User: The target is bacterial guanylate kinase: MSDRGLIMVVSAPSGTGKTTICRQVLRDFPDLAFSVSYTTRKPRPGEVDGRDYYFVSEEEFRERIEKGEFVEWVVNYGNYYGTSFKDLEEKLNQGKDVMCDVEFRGARAIKERYEEGVFIYILPPDLTELKNRLGRRGFESPEVIERRFSQAVDEIKSIFWYDYVIFNDKLERAVENLKAIYMAEKCRRSRLERKISEFLCKVSGGDKNGQNND

The starting design is a 64-residue minibinder: SLEEFEALLKKLGYEEYDKKYHDYGDDDRYYEYHYKNKDGYEIYAYVYLDDDGEPYKYYFVPFR

The predicted pose of the binder on its target:
């Protein structure tokens, strides 16, 4: 049938515009799905179960934690949120490509299970811009800004296991770069081996070759 | 609550083996806990503190 889909994992520091970039890419590739999180909060008007979130009880969420189903989960003001390995695996085995928007730490967990995944890190254009964005969180002291900057730099030093880096200077170019990575990875020969085999089967062993096409 | 998740991790056989405190100001103060079970699987927990020092957000990442 179709080959296993690819997983794209996109990470970025806060304030880089990652969400906007990912949304534009998803709009242009209908066969690229976004990972759907589980949550224990109630649906808001207009939200659809299985599309926006999988809405579950706290008991069900805990059962999934016990079964080891989550890449990561968070409890935020009493509501639970989690990204499911099971959901990712089901989509990939159906031949669907999946984009995940997870923090750096969650991306590491995905890498351990999906070595063949495509890992992309999005950065601001330079360290000056990174520091400027960190200083816009409020009336913070220079000491707080320097500590946050040092933390961000330390995280960036740990991204050398990512496959790609995109510097987001201009939104449209960052979107083009993410699209280009996706299209190129879909063309990787190792991902197309079954399709190539099927192509060759029609030449050497297909019903047309042995019946009447001479 | 945090206590409920700590109990869940103990039920699943995880024991704390490391704890670190990070203070990056404002809403970026947290404890980082490392848990390991007997099979060597790990869970890292990040417990974020509000201005009163009370946990308000808990983030968990399992590793194999």
């Amino acid at each position: 049938m179709s080959d296993r889909g690819l997983i794209m994992v996109v990470s970025a520091p806060s304030g880089t515009g990652k969400t906007t970039i990912c949304r534009q890419v998803l709009r242009d590739f209908p066969d690229l799905a976004f990972s759907v999180s589980y949550t224990t909060r109630k649906p808001r008007p207009g939200e659809v179960d299985g599309r926006d979130y999988y809405f579950v009880s706290e008991e069900e969420f805990r059962e999934r934690i016990e079964k080891g189903e989550f890449v990561e989960w968070v409890v935020n003001y009493g509501n639970y949120y989690g990204t499911s390995f099971k959901d990712l695996e089901e989509k990939l085995n159906q031949g669907k490509d999946v984009m995940c928007d997870v923090e750096f730490r969650g991306a590491r967990a995905i890498k351990e299970r999906y070595e063949e995944g495509v890992f992309i890190y999005i950065l601001p254009p330079d360290l000056t811009e990174l520091k400027n964005r960190l200083g816009r969180r409020g009336f913070e002291s220079p000491e707080v800004i320097e500590r946050r900057f040092s933390q961000a730099v330390d995280e960036i030093k740990s991204i050398f296991w990512y496959d790609y880096v995109i510097f987001n200077d201009k939104l449209e170019r960052a979107v083009e770069n993410l699209k280009a990575i996706y299209m190129a990875e879909k063309c990787r020969r190792s991902r197309l081996e079954r399709k190539i085999s099927e192509f060759l089967c029609k030449v050497s062993g297909g019903d047309k070759n042995g019946q009447n096409n001479d | 609550s945090l206590e409920e998740f700590e109990a869940l991790l103990k039920k699943l056989g995880y024991e704390e083996y490391d704890k670190k405190y990070h203070d990056y100001g404002d809403d970026d103060r947290y404890y980082e806990y490392h848990y390991k079970n007997k099979d060597g699987y790990e869970i890292y927990a990040y417990v974020y503190l509000d201005d009163d020092g009370e946990p308000y957000k808990y983030y968990f990442v399992p590793f194999r």

How does it sit on the target?

Model: The structures and outcomes here are all computed predictions, untested by experiment. The binder's fourth strand pairs with a target strand, Y56, Y58 and F60 making backbone hydrogen bonds to target Y77, V75 and W73. Its first helix lies against target R62, I65, E66, V75 and Y80. Binder Y46, Y48, Y59 and V61 surround target R105, while binder Y24 reaches the target helix bearing R147 and Q151.

User: What do binder substitutions K57Y and F60W do to affinity?

Model: They lower predicted affinity, so the starting design remains the incumbent, the best so far. K57 rests on target V74, and F60 on target W73. The bulkier rings may disturb the strand pairing, but the variant cannot be placed reliably, so its contacts are unknown.

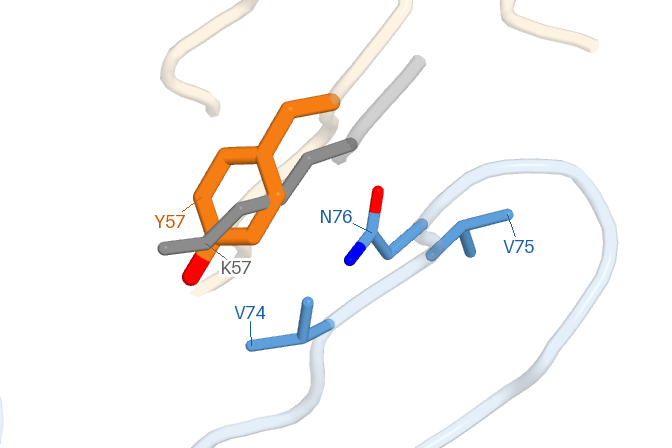
K57Y is shown near target V74, V75 and N76, with the old side chain gray, the new one orange and target residues blue. These views use one predicted model apiece and draw its polar contacts as dashes; the text goes by what most predictions agree on, which may be fewer bonds.

User: If the binder carried E4D, F5Y, Y44R and K57I, would binding get stronger?

Model: No, it is predicted to weaken. In the incumbent, E4 forms a salt bridge with target R62, F5 nestles against target V75 and Y80, K57 meets target V74, and Y44 has no steady partner. The variant's placement is again uncertain, and no single substitution can be blamed.

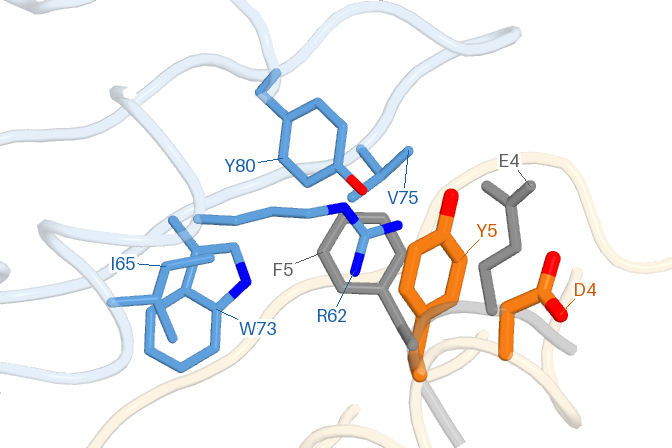
F5Y and E4D are shown with target R62, V75 and Y80.

User: Should F63Y be considered a gain-of-binding variant?

Model: Yes, it gains predicted binding and becomes the incumbent. The ring still lies against target R108, A109 and E112, and now hydrogen-bonds to the backbone of target R105. The hydroxyl probably adds an anchor without sacrificing packing.

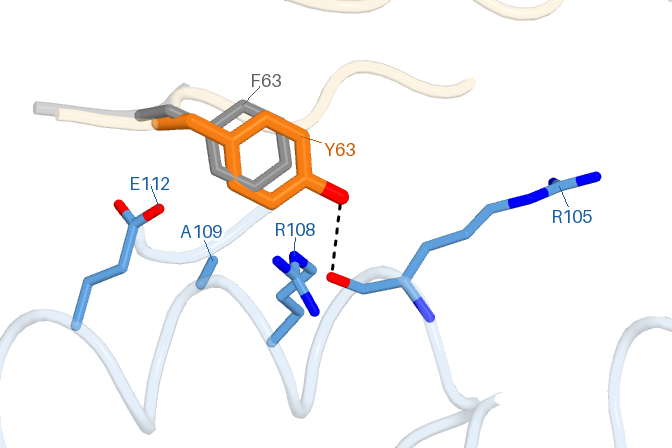
F63Y is shown with target R105, R108, A109 and E112.

User: How do L8K and K57L affect affinity?

Model: They lower modelled affinity and are dropped. L57 keeps the lysine's contacts with target V74 and N76, but K8 gives up the leucine's hold on target I65 and E66. Binder E4 and F5 also lose contacts, suggesting that a charge at position 8 loosens the helix.

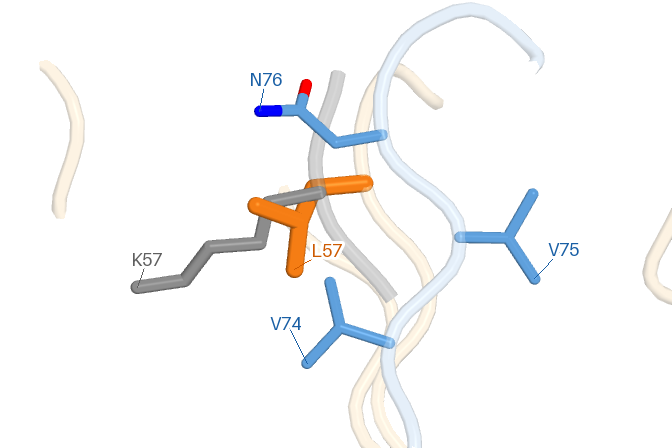
K57L is shown with target V74, V75 and N76.

User: Would F5V with L12R strengthen binding?

Model: No, it is expected to weaken. R12 still touches target E66 and adds a hydrogen bond to the backbone of target I65. However, the smaller V5 no longer reaches target V75 and Y80, and binder E4 loses its salt bridge. Those losses plausibly outweigh the new bond.

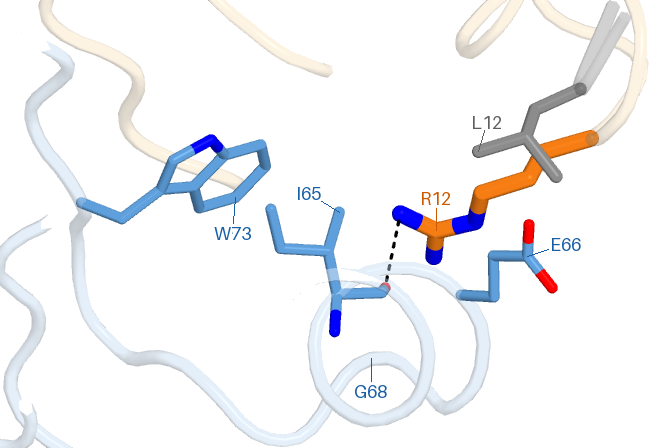
L12R is shown with target I65 and E66.

User: Does D23E count as a gain of binding?

Model: No, it loses predicted binding. D23 only grazes target R147, and the longer glutamate finds no lasting partner. So faint a contact does little to explain the loss.

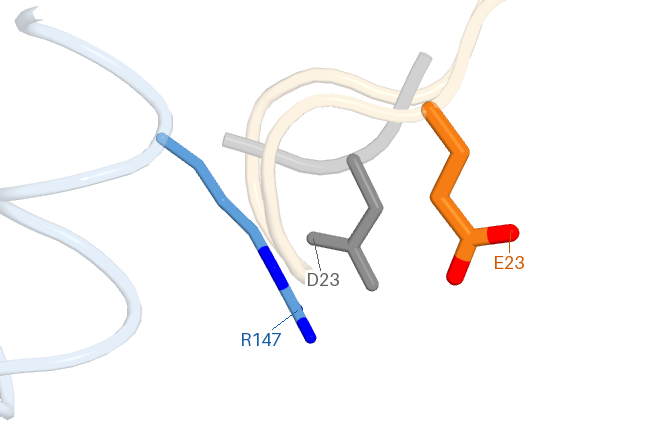
D23E is shown with target R147.

User: What does R64H do to affinity?

Model: It lowers computed affinity, so R64 stays. Both residues lean on target R113 and hydrogen-bond through their backbone to target E112. Histidine even removes a like-charge pairing with R113, so the contacts leave this result unexplained.

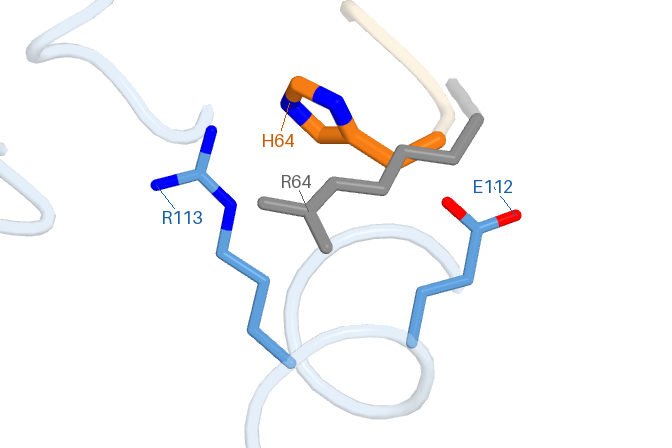
R64H is shown with target E112 and R113.

User: If the binder carried S1M, would it bind more strongly?

Model: Yes, predicted binding strengthens, and M1 is carried forward. Serine has no stable contact, whereas methionine reaches target V75. Its long, nonpolar side chain probably extends the hydrophobic patch that binder F5 makes there.

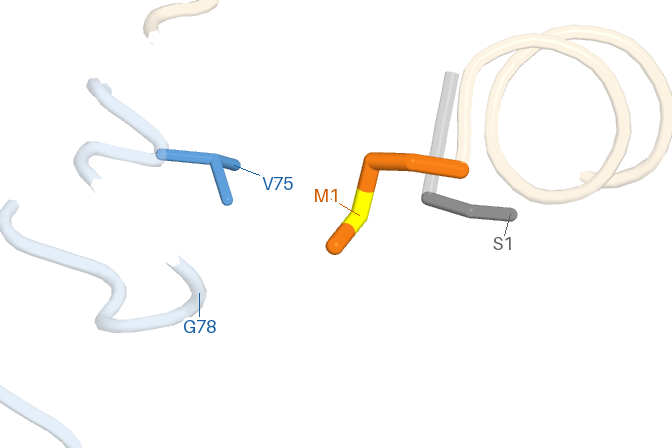
S1M is shown with target V75 and G78.

User: Is the combination of D26F, D27W, Y48Q and Y59H a gain-of-binding variant?

Model: No, it suffers a large predicted loss. Q48 lacks the tyrosine's hydrogen bond to target R105, and H59 keeps target E72 and V74 but lets go of E103 and R105. In the loop, F26 only brushes target V144, and W27 loses a faint contact with target R148. Binder D23 also loses a salt bridge, and Y63 and R64 lose hydrogen bonds. Stripping tyrosines from around R105 is a likely cause, though not isolated.

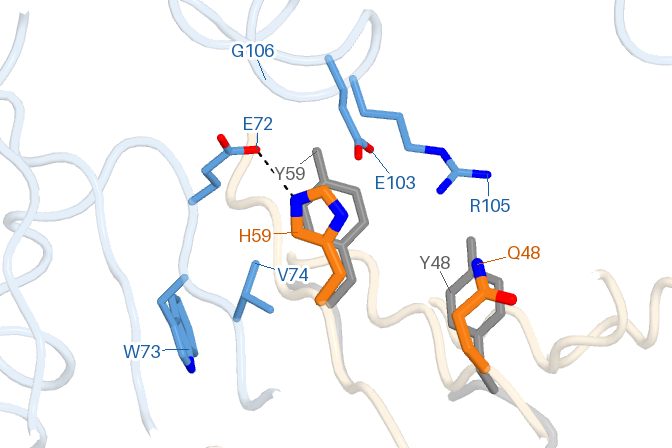
Y59H and Y48Q are shown with target E72, V74, E103 and R105.

User: What happens to affinity with K11R, D26E, Y56F and P62L?

Model: It rises in the prediction, and all four enter the incumbent. P62 rests on target V71 and W73; L62 instead meets target G68 and F85 and pairs its backbone with V71. Leucine has the backbone NH that proline lacks, which may extend the strand pairing. R11 preserves the salt bridge to target E66, and E26 skims target V144. The set wins even though F56 loosens from target Y77 and binder Y59 loses target E103.

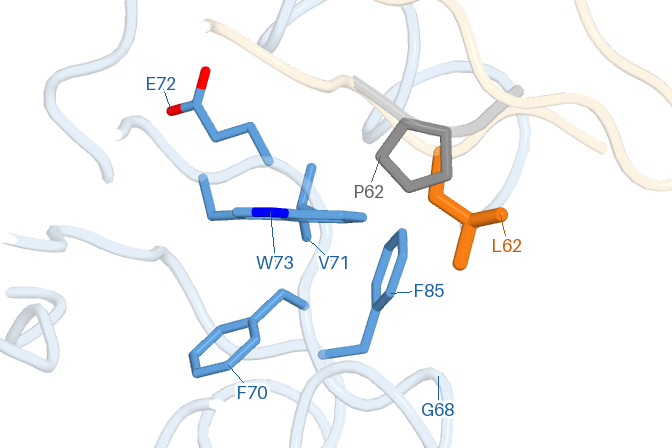
P62L is shown with target G68, V71, W73 and F85.

User: Would Y24Q make binding stronger?

Model: No, modelled binding weakens. Y24 lies against target Q151, while glutamine makes only glancing contact with target R147 and Q151. The broad ring probably covers this helix better than a flexible polar chain.

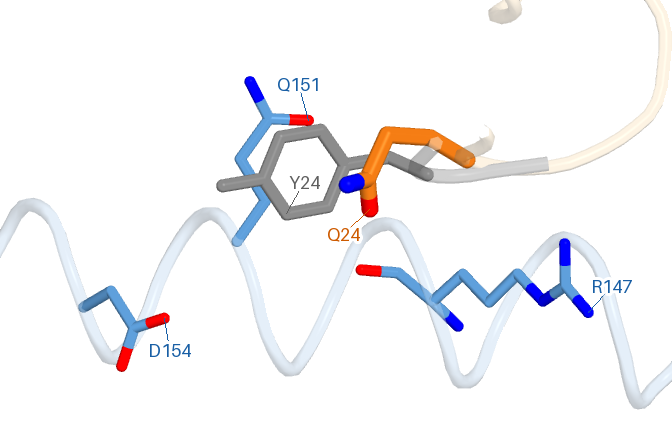
Y24Q is shown with target R147, Q151 and D154.

User: Should L8M with D28K be considered a gain of binding?

Model: Yes, a predicted gain, and both are kept. L8 touches only target E66 in the incumbent, while M8 also reaches I65. K28 trades a salt bridge with target R148 for packing against it. Binder Y24 gains a backbone hydrogen bond to R148, and binder Y30 loses its bond to target R105. Better helix packing may be responsible, but neither substitution appears alone.

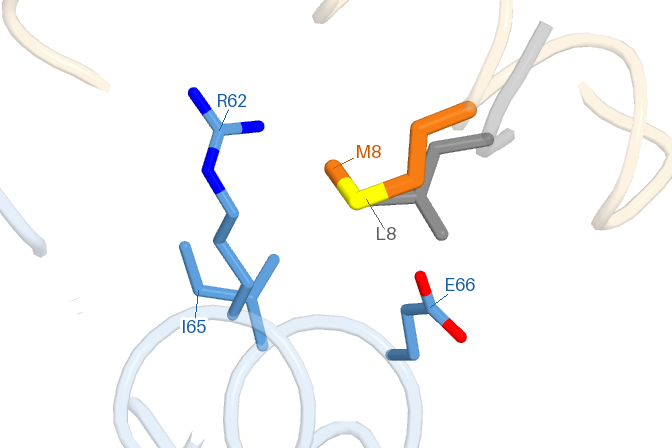
L8M is shown with target R62, I65 and E66.

User: What do L9F, F56Y, Y58I and R64K do to affinity?

Model: They raise predicted affinity, giving a new incumbent. F9 reaches target W73, where leucine had no steady contact, and binder F5 and M8 pick up target I65 and R62, respectively. Position 56 pairs with target Y77 both before and after. I58 keeps its backbone bond to target V75 but loses the packing, and K64 keeps its bond to target E112 while leaving the like-charged R113. A better-seated helix may outweigh the costs: binder D23 and Y24 lose backbone bonds, and binder E4 nears the target's acidic E58.

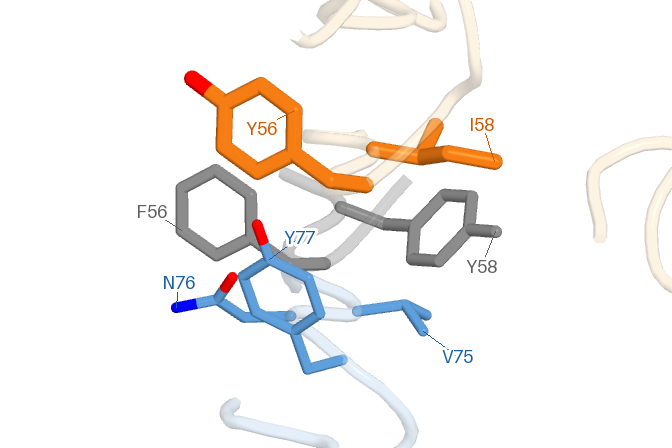
F56Y and Y58I are shown with target V75, N76 and Y77.

User: If the binder carried F9L and Y63Q, would binding get stronger?

Model: No, it is predicted to weaken greatly. L9 loses target W73. Q63 loses the bond to target R105 and scarcely reaches R108 and E112. Binder D27, L62 and K64 lose polar contacts too, although D23 and Y24 regain theirs. Removing both rings probably loosens two separate anchors.

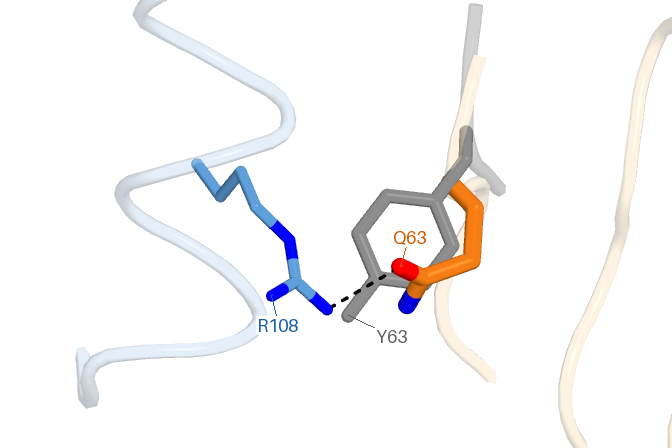
Y63Q is shown with target R108, the old binder laid onto the new pose.

User: Is K64I a gain-of-binding variant?

Model: No, predicted binding is about the same, so K64 stays. Isoleucine exchanges the backbone hydrogen bond to target E112 for packing against target R113, apparently an even trade.

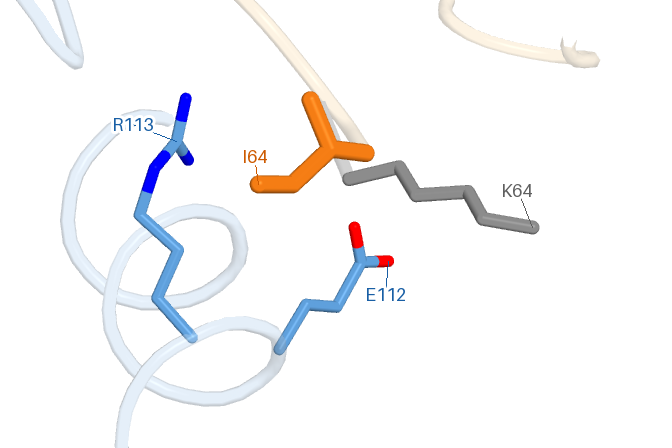
K64I is shown with target E112 and R113.

User: Which design is best overall, and what does this target want?

Model: The best carries S1M, L8M, L9F, K11R, D26E, D28K, Y58I, P62L, F63Y and R64K: MLEEFEAMFKRLGYEEYDKKYHDYGEDKRYYEYHYKNKDGYEIYAYVYLDDDGEPYKIYFVLYK

It is predicted to bind far better than the start, with a confidently modelled interface.

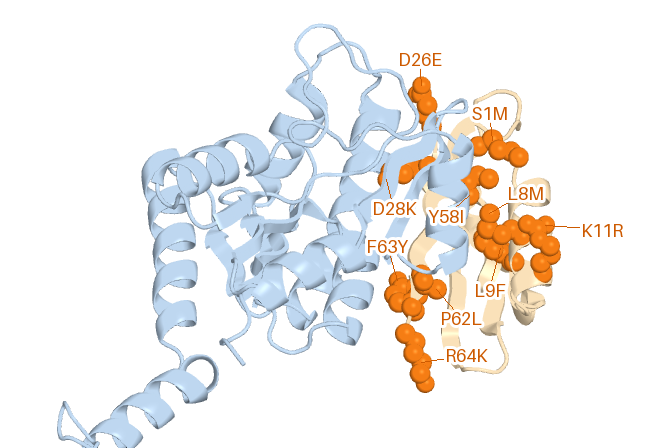
The final complex is shown with the target pale blue, the binder pale orange and side chains that differ from the start as orange spheres.

The predictions favor a binder strand whose positions 56, 58, 60 and 62 pair with the backbone of target Y77, V75, W73 and V71, probably best without proline at 62. They favor tyrosines at binder 48, 59 and 63, hydrogen-bonding around target R105, and a ring at 24 against target Q151. On the binder helix, they favor methionine at 1 and 8 and phenylalanine at 5 and 9 over target I65, W73, V75 and Y80, flanked by an acid at 4 and a base at 11 for target R62 and E66. Of these preferences, only M1, Y24 and Y63 rest on single substitutions.

The predictions disfavor shrinking the rings at binder 5, 9, 24, 48, 59 and 63, as well as lysine at 8, glutamate at 23 and histidine at 64. Every variant replacing binder K57 also fares worse, though always alongside other changes.